A valine set between a proline and a glutamate stands out at this site on the bacterial protein MutT, where it meets both the framework and CDR2 of a designed nanobody. All structures and binding changes described here are computational predictions, not observations.

Target sequence: MPQGEAIVAVLLRADRLLVVRRGPTIARPGYWQPLSGRVEPGETQREALLREVREEVGLTVVPLAKVWESETDDGRFRLHWWTARADDGEVVPDPVEVAEARWITPAEFPALDPIFEGDLEFFDRILPSL

Starting binder sequence: ELQLVESGGGLVQAGGSLTVSCAASGFTVSSNIMGWSRQAPGKERELVALISPEGGTRYADTVKGRFTISRDNAKNTLYLQMNSLKPEDTAMYYCAKYEYYWRIKTIYWGQGTQVTVSG

Numbering runs sequentially along each chain and follows no antibody scheme. The valine, target V96, lies against binder L47, L50 and R58, while CDR3 reaches across to target residues including R22, F77 and F116. Each variant is made from and compared with the baseline, the best design so far, which is initially the starting binder.

## Variant 1: S52→T

Binder S52, in CDR2, only grazes target T25. The S52→T variant is predicted to leave the binder far less able to bind the target. No reliable pose emerges, but threonine branches next to the backbone and may crowd this part of the loop.

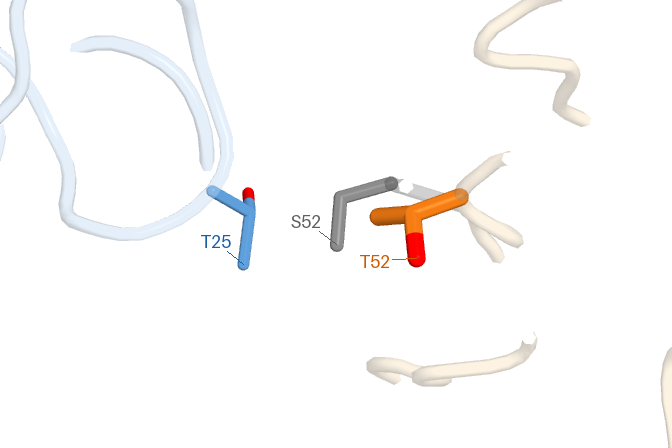
Close-up of S52→T, with the old side chain in gray, the new one in orange and target T25 in blue. Dashes in these pictures mark polar contacts in a single prediction; a bond that most other predictions lack is treated as absent in the text.

## Variant 2: S52→Q

The same serine, at the edge of target T25, becomes a longer amide. The computed effect on the binder's hold is a marked loosening. The model cannot place this variant with confidence; glutamine may be too long for the space available.

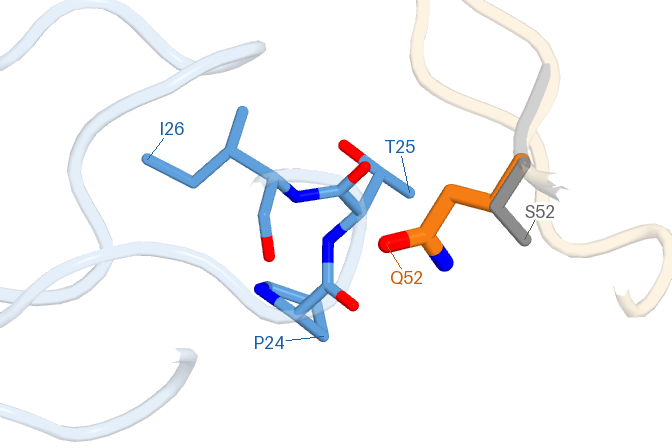
S52→Q laid onto the baseline pose, beside target P24, T25 and I26.

## Variant 3: Y100→F

Binder Y100, in CDR3, rests on target I26 and A27, and this replacement removes only its hydroxyl. Predicted binding strength is far lower than for the baseline. The new contacts are uncertain, but the result suggests that the polar tip matters alongside the ring.

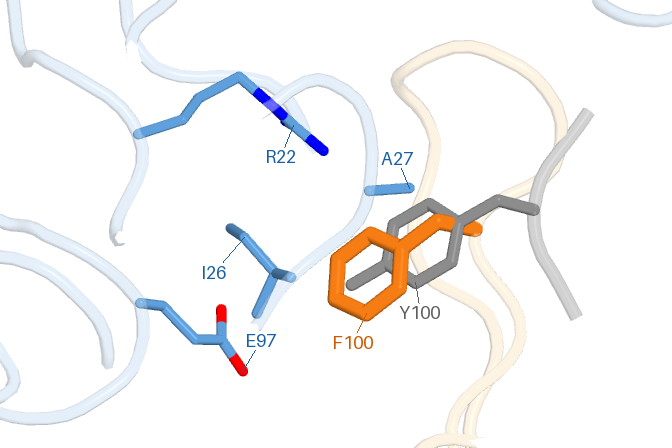
Y100→F with target R22, I26, A27 and E97.

## Variant 4: R58→V

Binder R58, in CDR2, lies against target P24, T25 and V96. In the model, R58→V appears to impair binding severely. No dependable pose results. A short, branched valine probably cannot span the two target loops that arginine reaches.

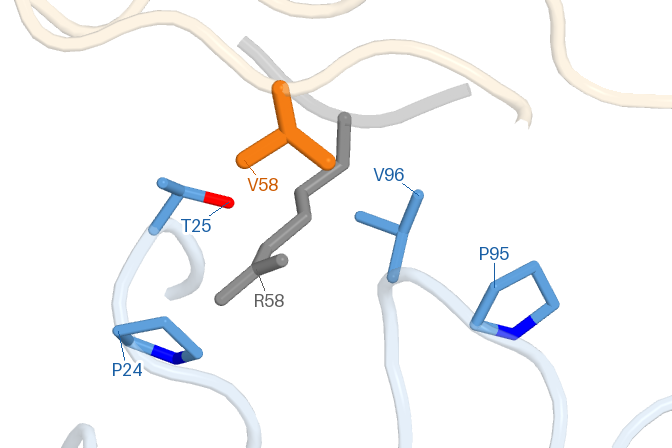
R58→V with target P24, T25, P95 and V96.

## Variant 5: I104→V

Binder I104, in CDR3, sits among target A6, R38 and F77. With I104→V, the modelled complex seems much more loosely bound. Its geometry is unresolved, although such sensitivity to the loss of one carbon suggests a closely fitted pocket.

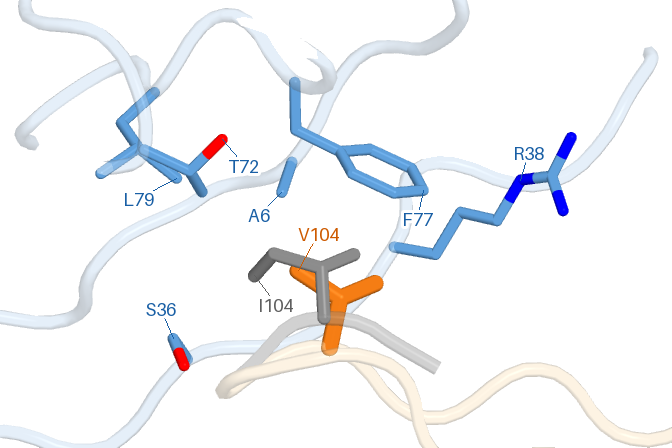
I104→V among target A6, R38, F77 and L79.

## Variant 6: I33→M

Binder I33, in CDR1, makes a hydrophobic contact with target I26. Carrying I33→M, the binder is predicted to be greatly impaired in binding relative to the baseline. Its placement is uncertain. Methionine is also nonpolar, so its longer, more flexible shape is the likelier problem.

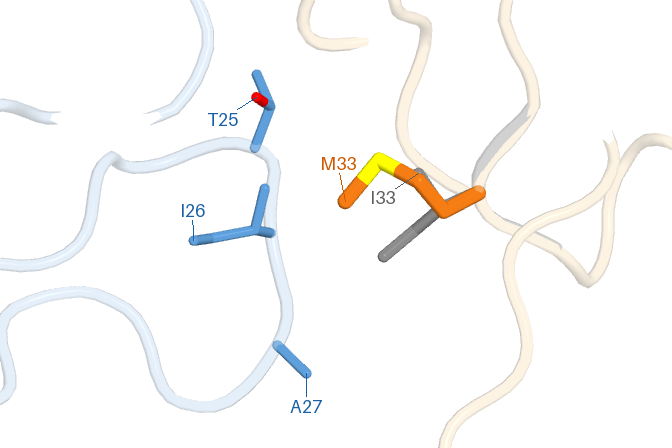
I33→M laid onto the baseline pose, beside target T25, I26 and A27.

## Variant 7: I104→A

Binder I104, which contacts target A6, R38 and F77, is cut back to a methyl group. The I104→A variant is expected to leave the binder much less able to bind. There is no trustworthy pose, but as with valine, the side chain probably underfills the pocket.

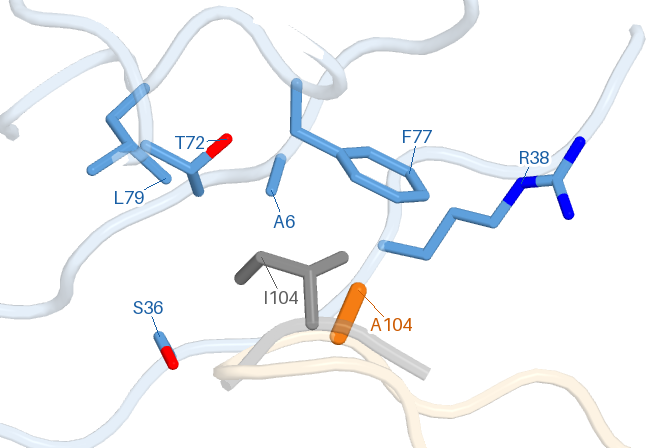
I104→A among target A6, R38, F77 and L79.

## Variant 8: L50→A

Binder L50, in CDR2, leans on target V96 and here becomes alanine. The predicted effect is a looser hold on the target. The model settles on no clear arrangement; alanine is presumably too short to cover the valine. The starting binder remains the baseline.

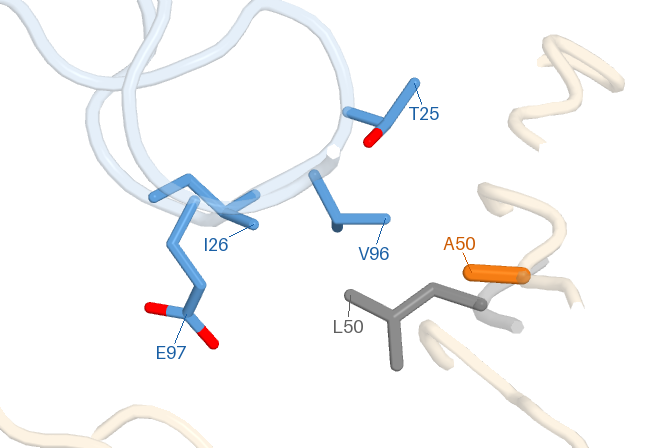
L50→A with target T25, I26, V96 and E97.

## Variant 9: S52→N

Binder S52, in marginal contact with target T25, becomes a short amide. Predicted binding strength for S52→N is far higher than for the baseline. N52 now packs against T25, and elsewhere binder T106 gains contact with target R38. Asparagine plausibly supplies enough reach without the early branch of threonine or the extra length of glutamine. This variant becomes the baseline.

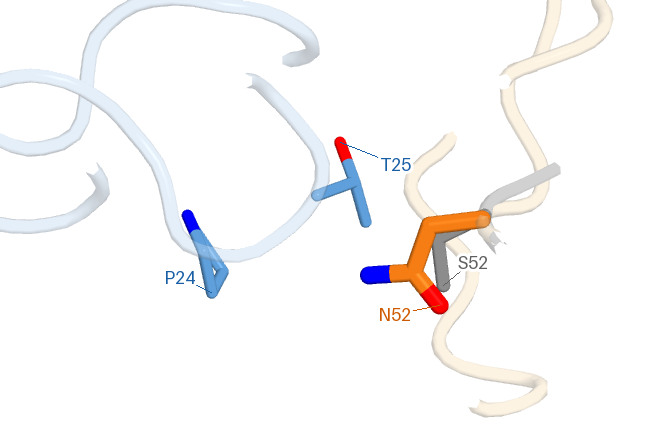
S52→N beside target P24 and T25.

## Variant 10: T57→L

Binder T57, in CDR2, just brushes target T25. T57→L appears to impair computed binding sharply. Leucine engages T25 no better, and binder E44 loses its contact with target R54. The local contacts do not explain so large a penalty, though the lost framework contact may reflect a shift of the whole binder.

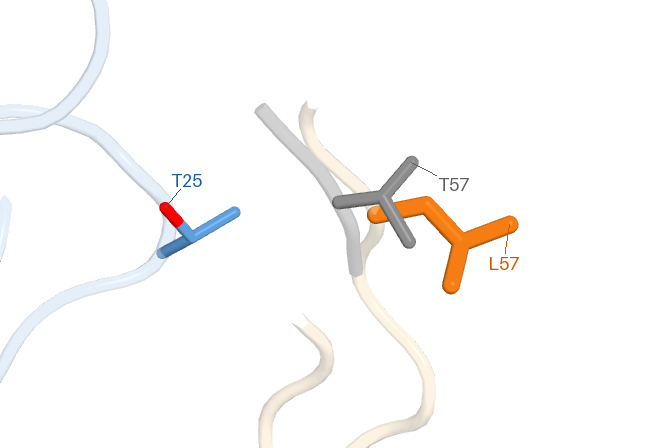
T57→L beside target T25.

## Variant 11: R58→H

In this baseline, binder R58 contacts target P24, T25 and V96 and hydrogen-bonds to the backbone of target P95. With R58→H, the predicted complex seems far more loosely bound. Histidine touches P95 and V96 but gives up P24, T25 and the hydrogen bond. Binder E44, L47 and L50 also part from target R54, E97 and V96, respectively. Like valine, histidine seems too short to bridge the loops.

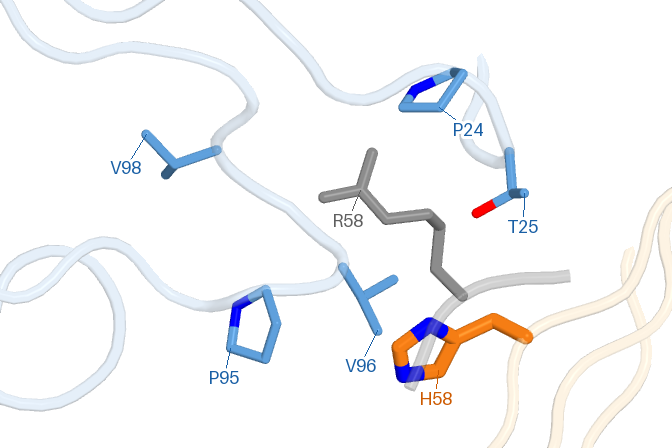
R58→H with target P24, T25, P95 and V96.

## Variant 12: L50→A

Binder L50, still against target V96, is shortened again, now with N52 present. Carrying L50→A, the binder is heavily impaired in predicted binding relative to the baseline. No reliable pose is found. A loss in both backgrounds supports a need for hydrophobic bulk here.

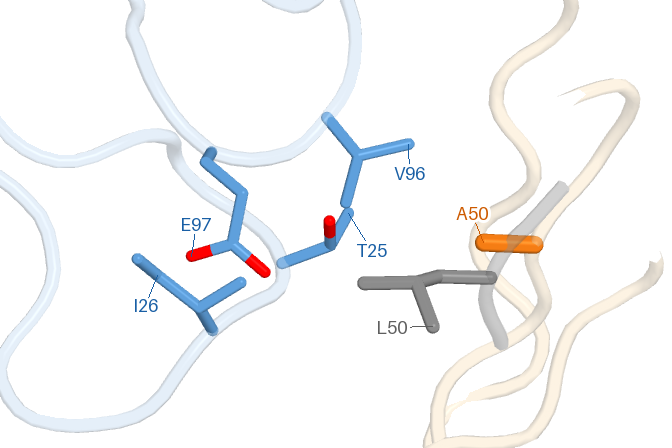
L50→A near target T25, I26, V96 and E97.

## Variant 13: R103→D

Binder R103, in CDR3, forms a salt bridge with target D119, rests on target F116 and hydrogen-bonds through its backbone to target R22. The R103→D variant is predicted to leave the binder far less able to bind. Aspartate keeps the R22 and F116 contacts and adds hydrogen bonds to target Q33 and S36, but the salt bridge disappears. The new bonds apparently cannot offset reversing a charge that was paired with an acidic partner.

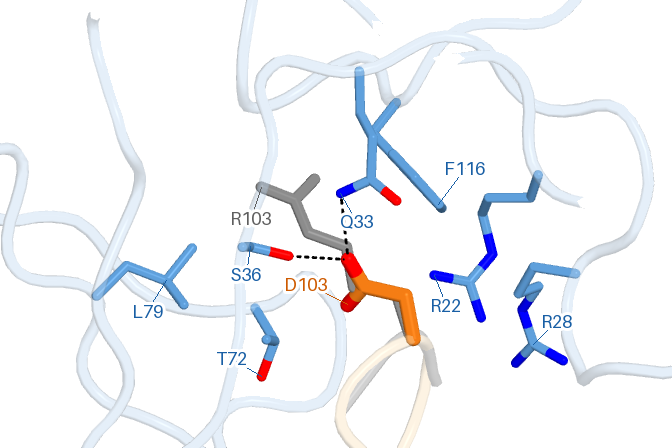
R103→D with target R22, Q33, S36 and F116.

## Variant 14: G56→I

Binder G56, in CDR2, has no side chain and scarcely meets target T25. The modelled effect of G56→I is a tighter hold. Isoleucine settles against target P24, binder L50 gains contact with T25, and binder N52 hydrogen-bonds to the P24 backbone. Covering the proline ring likely adds nonpolar contact and helps seat CDR2. The baseline now carries S52→N + G56→I.

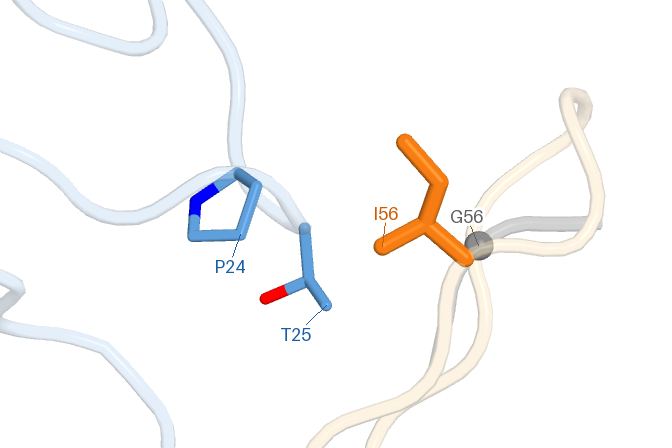
G56→I beside target P24 and T25.

## Variant 15: Y100→F

Binder Y100 still rests on target I26 and A27 when its hydroxyl is removed from the updated baseline. Computed binding strength for Y100→F is lower than for that baseline. Phenylalanine keeps these contacts, and binder Y98 and T106 gain hydrogen bonds to target E97 and R38, respectively. The contacts do not account for the loss, but tyrosine is preferred in both backgrounds.

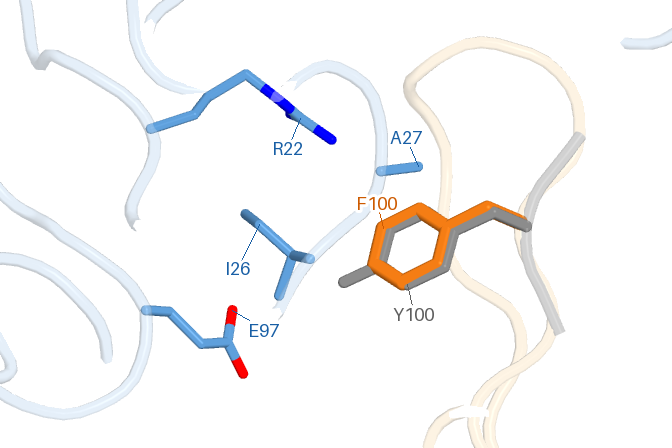
Y100→F near target R22, I26, A27 and E97.

## Variant 16: W102→G

Binder W102, in CDR3, lies against target R28, D73 and F116 and hydrogen-bonds to D73. W102→G appears to improve predicted binding. Glycine only skims target R22, A27, R28 and D74, so direct contacts do not explain the gain. Removing the bulky ring may relieve crowding or allow CDR3 a more favorable backbone shape. The baseline becomes S52→N + G56→I + W102→G.

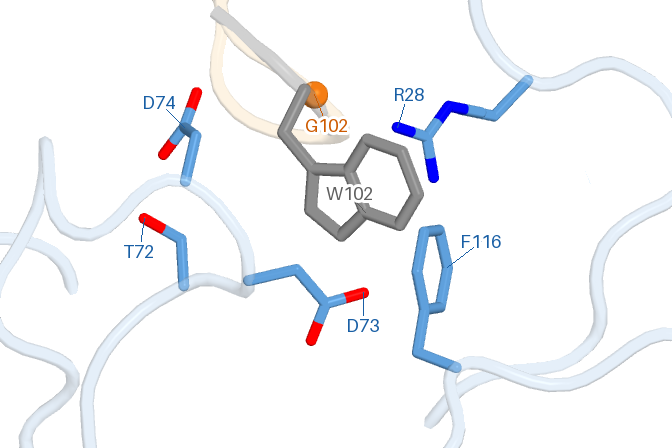
W102→G with target R28, D73, D74 and F116.

## Variant 17: Y101→F

Binder Y101, in CDR3, contacts target R76 and F77. With Y101→F, the modelled complex seems about as tightly bound. Phenylalanine keeps the same partners, suggesting that the ring does the work at this position. The baseline retains tyrosine.

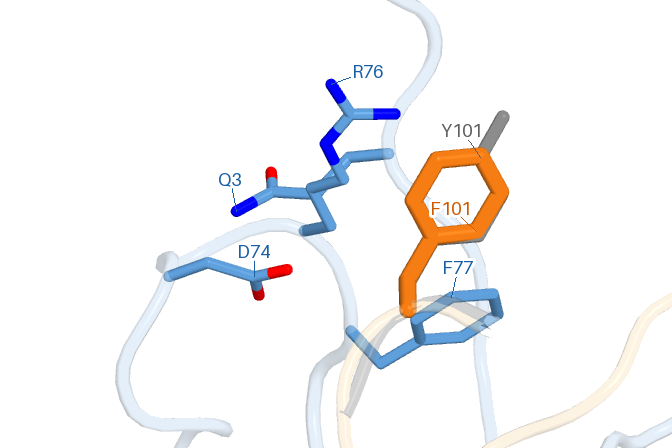
Y101→F with target Q3, D74, R76 and F77.

## Variant 18: R58→M

Binder R58, spanning target P24, T25 and V96, is exchanged for a long, uncharged side chain. Carrying R58→M, the binder is expected to be impaired in binding relative to the baseline. Methionine preserves these contacts, and its penalty is smaller than those of valine and histidine in earlier backgrounds. Length probably provides part of arginine's contribution, with its charged, hydrogen-bonding tip adding more. R58 is retained.

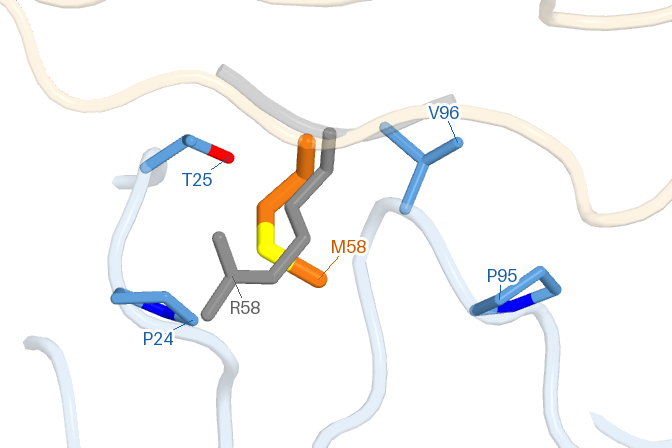
R58→M with target P24, T25, P95 and V96.

## The resulting design

The best design overall is S52→N + G56→I + W102→G. It has a confidently modelled interface and is predicted to bind far better than the starting binder.

Final binder sequence: ELQLVESGGGLVQAGGSLTVSCAASGFTVSSNIMGWSRQAPGKERELVALINPEGITRYADTVKGRFTISRDNAKNTLYLQMNSLKPEDTAMYYCAKYEYYGRIKTIYWGQGTQVTVSG

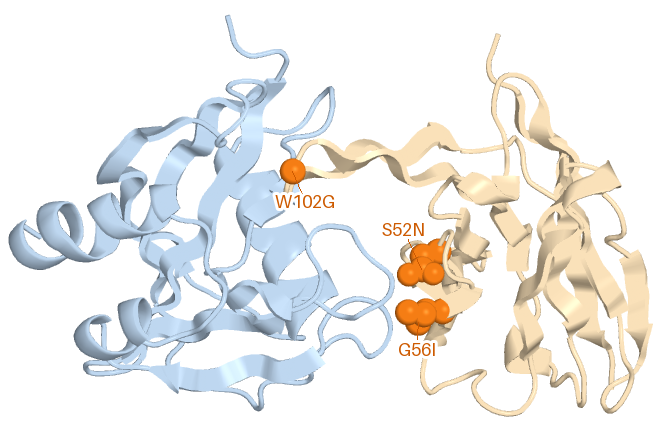
The whole final complex, with the target in pale blue, the binder in pale orange and the side chains that differ from the start as orange spheres.

## What the target wants from a binder

Along the target loops containing P24 to A27 and P95 to E97, the predictions favor closely fitted side chains. Binder I33 and L50 supply branched hydrophobic contacts to target I26 and V96, and binder I56 covers target P24. Binder position 52 favors a short amide that can reach the P24 backbone, position 58 an arginine that spans both loops, and position 100 a tyrosine with its hydroxyl.

In the rest of CDR3, they favor an aromatic ring at 101, glycine over tryptophan at 102, arginine at 103 to pair with target D119, and a full-sized isoleucine at 104 against target A6, R38, F77 and L79. Salt bridges from binder K105 to target E56 and E97, and from binder E44 to target R54, also appear in the final model, as does packing by framework L47 and D61, although no variant tests these positions.

The predictions argue against shortening binder positions 50, 58 or 104, reversing the charge at 103, and placing methionine at 33, leucine at 57, or threonine or glutamine at 52. They appear to reward matched shape and charge more than added contacts alone.